Target, isomaltosyltransferase (ctsY) from Sporosarcina globispora: VEYEAEFGVQSGVSTNTNHAGYTGTGFVDGFETLGDNVAFDVSVKAAGTYTMKVRYSSGAGNGSRAIYVNNTKVTDLALPQTTSWDTWGTATFSVSLSTGLNTVKVSYDGTSSLGINFDNIAIV

Starting antibody Fv: VH: QVQLQESGPGLVKPSETLSLTCTVSGFSITSYYVHWVRQAPGKGLEWLGVIWTSGRTDYNTPFTSRLTISVDTSKNQFSLKLSSVTAADTAVYYCAREWYGYSYAPFDYWGQGTLVTVSS VL: EIVLTQSPDFQSVTPKEKVTITCRASQSIGSNIHWYQQKPDQSPKLLIKRASQSISGIPSRFSGSGSGTDFTLTINSLEAEDAATYYCHQSYKWPLTFGQGTKLEIK

Predicted starting complex, target first:
């Protein structure tokens, strides 16, 4: 299941269209203040380990973003440099989710680095 | 070492096309974007436009019908053409590199600028 | 189009004094303001990014603050070499725009 960043609940960030190759109607940038994030309501039928895929662009260098599940930080996800700001990469990691509704956040916190453009997440 | 260098004719006749080249080195043109900015003598800075690696361009509103920005990746060169020039187009023209390549980025490196005078 | 209005247009300043320059955006732009210094016959030089973030190689006397619509560049102890024109620049929304400039002169 895919969740477009521009349709997530945005806090301190904004939707933009000034770089090519995003899915849906745009991407999210503006992660600049601690706590800036995009949140998604992710519902699963069974508790377990799922694969989370983050589609992003990081044209100037290797970036990172913190991932929170139900207000608990679960990782600092590495977002390796992409070949350009119009080129999108996918970062993949395993995430534990509870039965039913989970709040998943892609967040800029004290361990996050660089500007990145955030397109979507997928939970598989 | 990051470098940008503008070049082109310093004098252009009214109604003709102004044509400039920005040659870059020290960074990957697929990871950073180069913008054009101009400054009329004694005046402030005016953003002209940008080209992305896809070939898409965005231009400042007054220039959409007269401005063409292009890139030759084999030569590490960006080109600017401004058609139908008038004396109001007399300015120093800069190319400038966008930091990180997203919409909140500043211009971290600038060329030295080249003066173009539009005069008969 | 987002209009950036700087204040003052000109300021005659004494070395070692604290100098503030303001930039007001016509709509909220978060922290998407950048500051440049331009000395006569030179290209602009980036001083501060994203309202308050420092740039390597820029003296620590330069600082920035603000968010939303009101932003300030501060020179904490002015030096003679700081005589220049200062511009704010927003990269929040197309078209990109600059403030009209603030010229600082010594004395």

The site on the target included polar Asn16 to His19, acidic Asp29 and Glu32, the small loop residues Gly59 to Gly61, and the larger Trp85, Tyr108 and Leu114. All structures and outcomes were computed from models of the complex, not measured. Numbering runs sequentially along each chain; antibody residues are marked VH or VL, and unmarked residues are the target's. The starting Fv could not be placed reliably on the target.

The first mutant, with asparagine in place of VH Tyr104 in CDR-H3, fared as poorly in silico as the start. Neither had a credible pose to interpret, and tyrosine stayed.

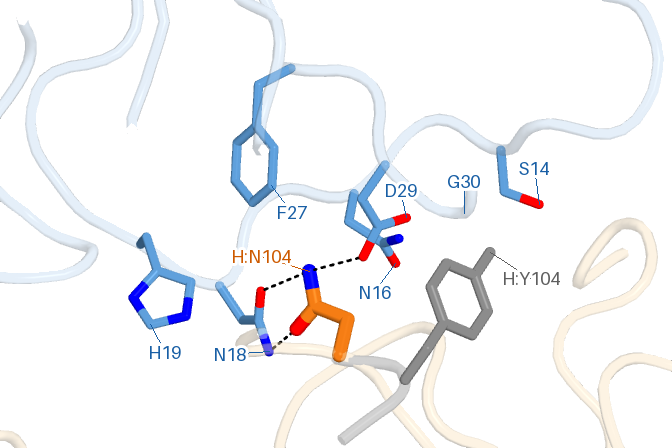
VH Tyr104 (gray) changed to asparagine (orange), with target residues including Asn18, His19 and Asp29 in blue. These views use one predicted model apiece and draw its polar contacts as dashes; the text follows the consensus of the predictions, so the two can differ.

Glutamate in place of VH Ser54 in CDR-H2, with glycine in place of VH Ala105 in CDR-H3, was predicted to strengthen binding greatly. A defined pose emerged, in which the glutamate lay against Gln81 and hydrogen-bonded to it. The glycine made no consistent contact but may have freed the loop to adjust. Their contributions could not be separated, and this mutant became the running best.

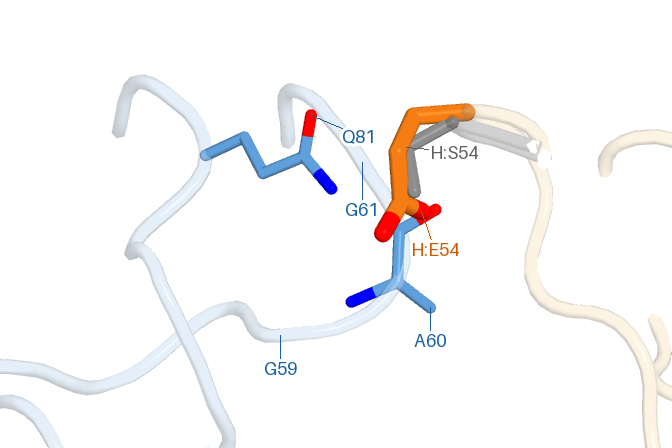
VH Ser54 to glutamate near Ala60 and Gln81, with the old binder laid onto the new pose.

A mutant with histidine in place of VH Ser31, serine in place of VH Glu54 and alanine in place of VH Ser103 outperformed the running best in silico. The restored serine kept a hydrogen bond to Gln81 and added bonds to the Ala60 backbone. In CDR-H3, the alanine still met Trp85 and bonded through its backbone to His19. The CDR-H1 histidine only grazed Leu114, as serine had. The added hydrogen bonds may explain the gain, and all three mutations were kept.

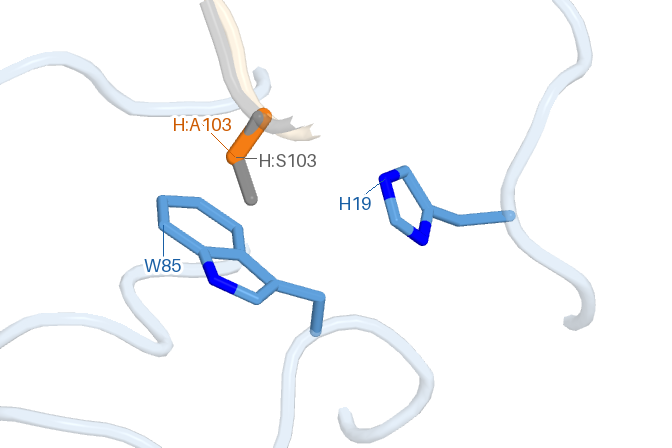
VH Ser103 to alanine, beside His19 and Trp85.

Serine in place of VH Ala103, with arginine in place of VL Lys93 in CDR-L3, left predicted binding about the same. Serine reproduced alanine's contacts. Unlike lysine, arginine reached His19 and bonded to the backbone of Thr17 and Asn18, but these extra contacts brought no net gain. Neither mutation was retained.

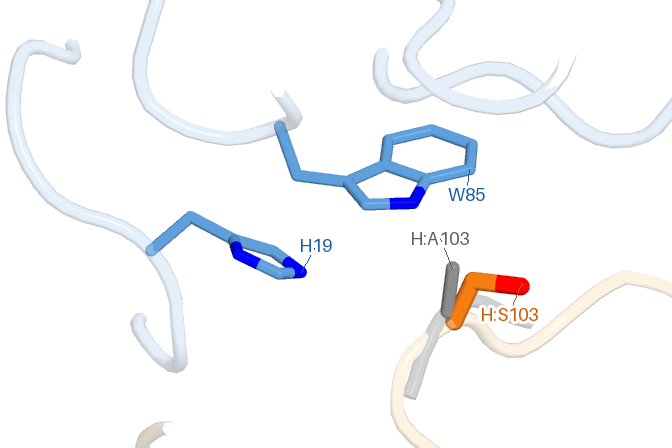
VH Ala103 to serine, with His19 and Trp85.

The combination of serine in place of VH Ala103 and glutamate in place of VL Asn32 in CDR-L1 was predicted to bind worse and was dropped. Serine contacted His19 and Trp85. Glutamate kept the hydrogen bond to Asn16 but no longer rested against Asn18, and losses elsewhere included the salt bridge from VL Arg50 to Asp29. The longer, charged side chain may have suited this neutral patch poorly, though it was not tested alone.

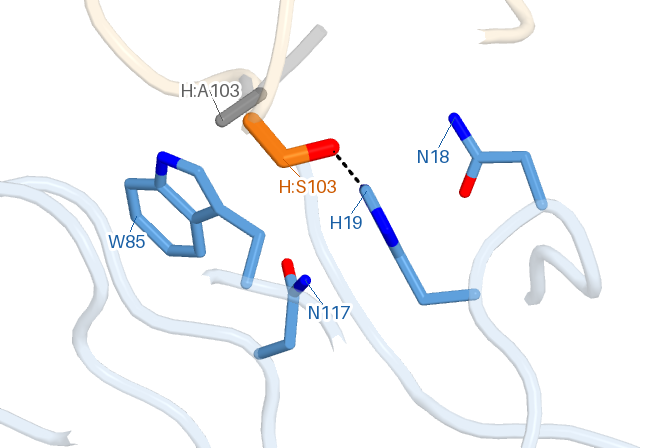
VH Ala103 to serine, among Asn18, His19, Trp85 and Asn117.

Aspartate in place of VL Asn32, by itself, was predicted to be very damaging and was rejected. The Asn16 bond survived, but packing against Asn18 disappeared, as did a backbone bond between VH Thr53 and Ala60. New contacts from VL Tyr92 to Thr17 and Asn18 did not compensate. Since aspartate matches asparagine in size, its charge or missing amide donor was the likelier cause.

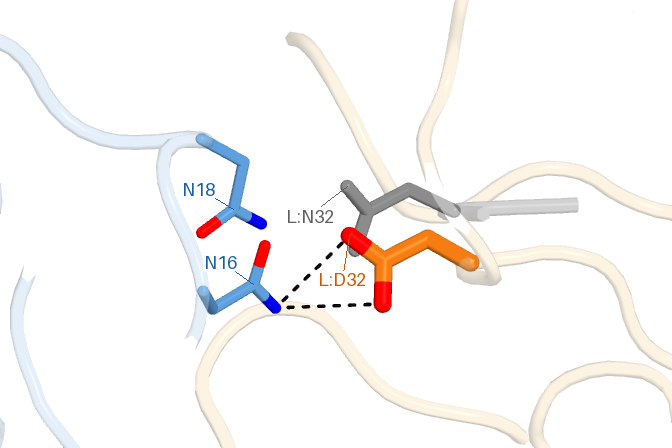
VL Asn32 to aspartate, next to Asn16 and Asn18.

Serine in place of VH Ala103 and leucine in place of VL Ile33 were together predicted to be tolerated, without benefit. Serine hydrogen-bonded to Asn18, His19 and Asn117, perhaps offset by loss of the backbone bond from VH Thr53 to Ala60. Neither side chain at the CDR-L1 position engaged the target steadily. The running best stood.

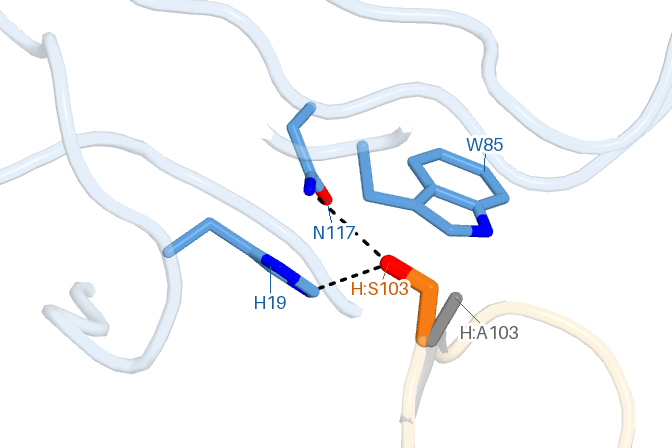
VH Ala103 to serine, near His19, Trp85 and Asn117.

The next mutant had glutamine in place of VH Glu98, serine in place of VH Ala103, aspartate in place of VL Asn32 and arginine in place of VL Trp94. It was expected to be a much stronger binder and became the running best. Serine bonded to His19 and lay against it and Trp85, while aspartate held Asn16. VH Gln98 in CDR-H3 and VL Arg94 in CDR-L3, like their predecessors, made no persistent contact, and VL Arg50 lost its links to Ser14 and Asp29. The contacts did not explain so large a gain. Possibly the more positive charge at VH 98 and VL 94 suited the acidic site.

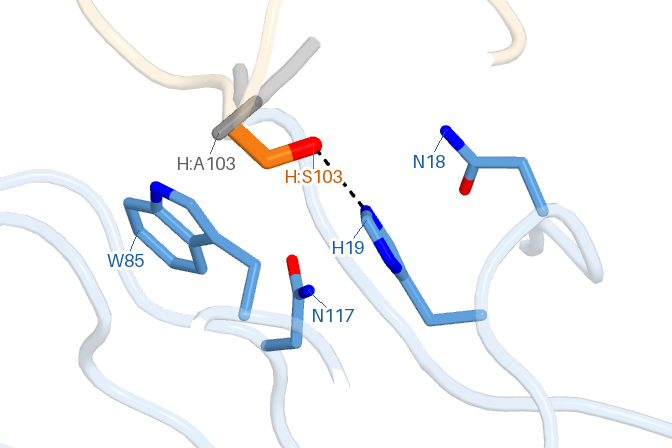
VH Ala103 to serine, with Asn18, His19, Trp85 and Asn117.

Histidine in place of VH Tyr102 in CDR-H3 was predicted to weaken binding sharply. Tyrosine had stretched across Asp29, Gly30 and Glu32, hydrogen-bonding to Glu32. Histidine bonded to both acids but packed only against Asp29, and VH Tyr100 lost contacts with Glu32, Tyr108 and Leu114. The larger ring's coverage seemed to matter more than an extra hydrogen bond, and tyrosine remained.

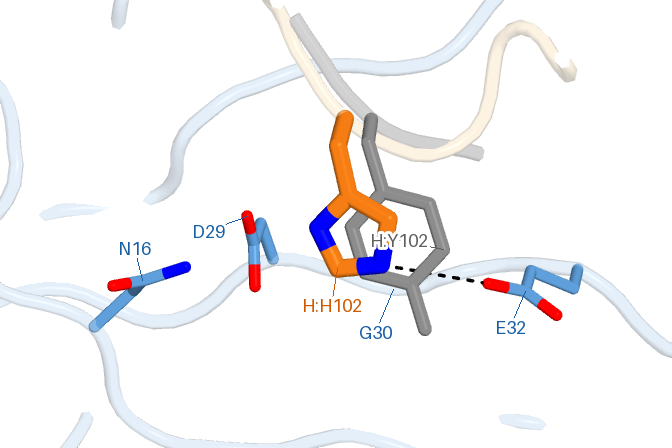
VH Tyr102 to histidine, beside Asp29, Gly30 and Glu32.

With serine in place of VH His31, the Fv underperformed badly in silico, so histidine stayed. Histidine had only brushed Tyr108 and Leu114, and serine brushed just the latter. However, hydrogen bonds vanished from VH Trp99 to Glu32 and from VH Tyr100 to Tyr108 and Leu114. Although other contacts formed, this suggested that histidine helped position CDR-H3 in this background.

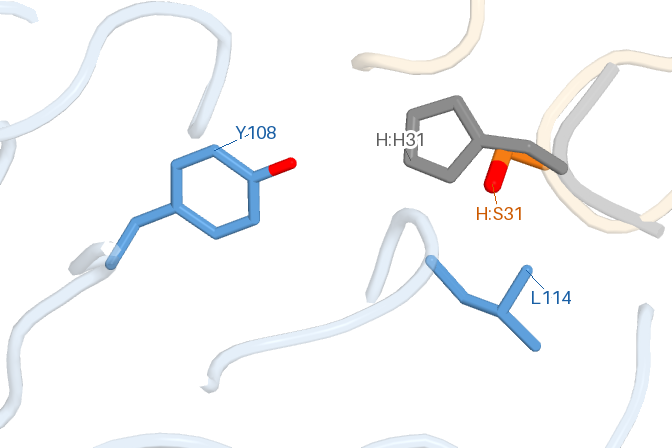
VH His31 to serine, near Tyr108 and Leu114.

Serine in place of VH His31, now with arginine in place of VL Lys93, was predicted to bind about as well as the running best and was not adopted. This time the CDR-H3 bonds survived, so histidine was not indispensable to them. Arginine apparently compensated, though its glancing contact with Asn18 did not reveal how.

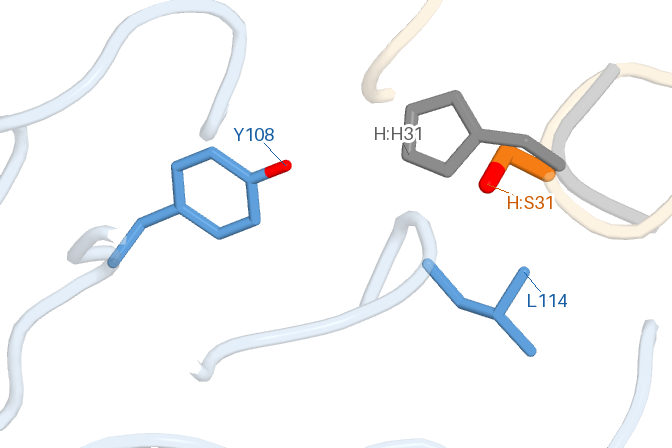
VH His31 to serine in the double mutant, with Tyr108 and Leu114.

Asparagine in place of VL Asp32 was predicted to be slightly advantageous and was carried forward. Both residues bonded to Asn16, but VL Tyr92 now also leaned on Thr17 and bonded to its backbone. The neutral amide was again preferred, by a much smaller margin than before.

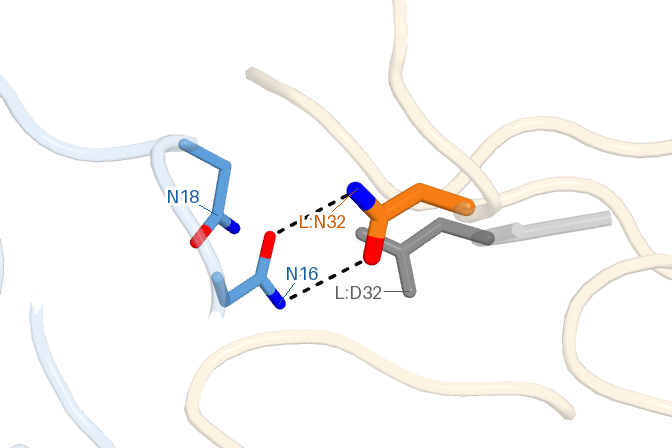
VL Asp32 to asparagine, beside Asn16 and Asn18.

A CDR-H2 mutant with valine in place of VH Thr53, leucine in place of VH Ser54 and asparagine in place of VH Arg56 was expected to be a far weaker binder and was discarded. Valine met Leu114 and leucine met Gly61 and Gln81, but the hydrogen bond to Gln81 and most of those to Ala60 were gone. Asparagine kept the Gly59 backbone bond without reaching Ser84 as arginine had. Exposed target backbone probably favored small hydroxyl side chains, although no one mutation could be blamed.

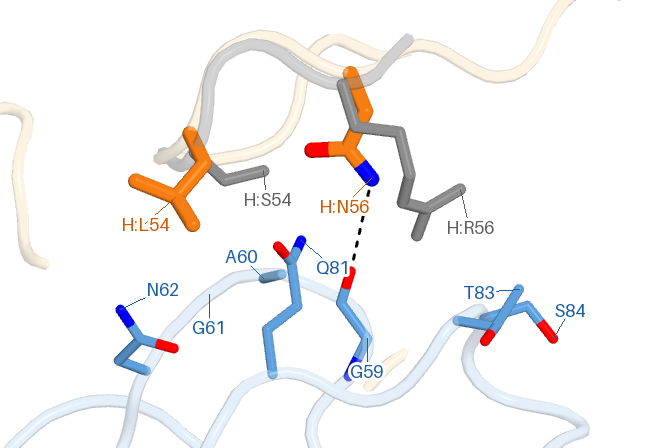
VH Ser54 to leucine and VH Arg56 to asparagine, near Gly59, Ala60, Gln81 and Ser84.

Leucine in place of VH Tyr33 in CDR-H1 was predicted to be severely damaging and was not kept. Tyrosine had rested on Ala60, whereas the mutant could no longer be placed reliably. The flat ring may have provided support that a branched side chain could not.

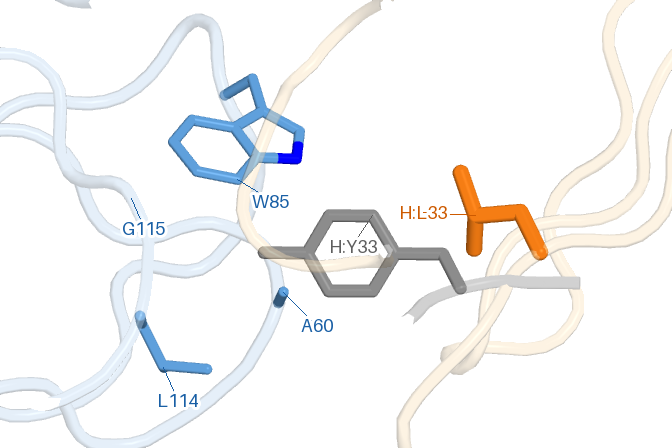
VH Tyr33 to leucine, with Ala60, Trp85, Leu114 and Gly115.

The best design overall was: VH: QVQLQESGPGLVKPSETLSLTCTVSGFSITHYYVHWVRQAPGKGLEWLGVIWTSGRTDYNTPFTSRLTISVDTSKNQFSLKLSSVTAADTAVYYCARQWYGYSYGPFDYWGQGTLVTVSS VL: EIVLTQSPDFQSVTPKEKVTITCRASQSIGSNIHWYQQKPDQSPKLLIKRASQSISGIPSRFSGSGSGTDFTLTINSLEAEDAATYYCHQSYKRPLTFGQGTKLEIK

It differed from the start by VH His31, VH Gln98, VH Gly105 and VL Arg94, and was predicted to bind far better, with a confidently modelled interface.

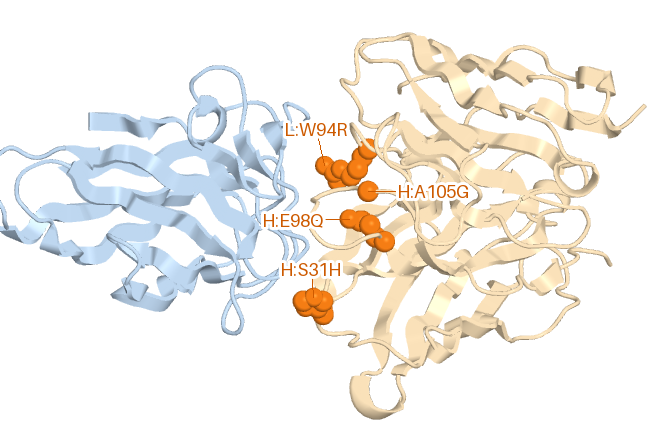
The final complex, with the target pale blue, the Fv pale orange and side chains differing from the start as orange spheres.

The predictions favored an aromatic core: VH Tyr33 and VH Trp52 against Ala60, VH Tyr100 against Glu32, Tyr108 and Leu114, and VH Tyr102 across Asp29, Gly30 and Glu32. Around it they favored small polar residues, with VH Thr53 and VH Ser54 bonding to the Ala60 backbone and neutral VL Asn32 to Asn16. Serine or alanine fitted at VH 103, beside His19 and Trp85, while VL Tyr92 covered Thr17 and Asn18. Basic residues met the target's acids in the final model, VL Lys49 pairing with Glu32 and VL Arg94 with Asp86, though neither was tested alone.

The predictions disfavored shrinking the tyrosines at VH 33 and VH 102, making CDR-H2 more hydrophobic and, to a degree that depended on background, placing an acid at VL 32. They also favored keeping VH His31 unless its loss was compensated, even though it scarcely touched the target.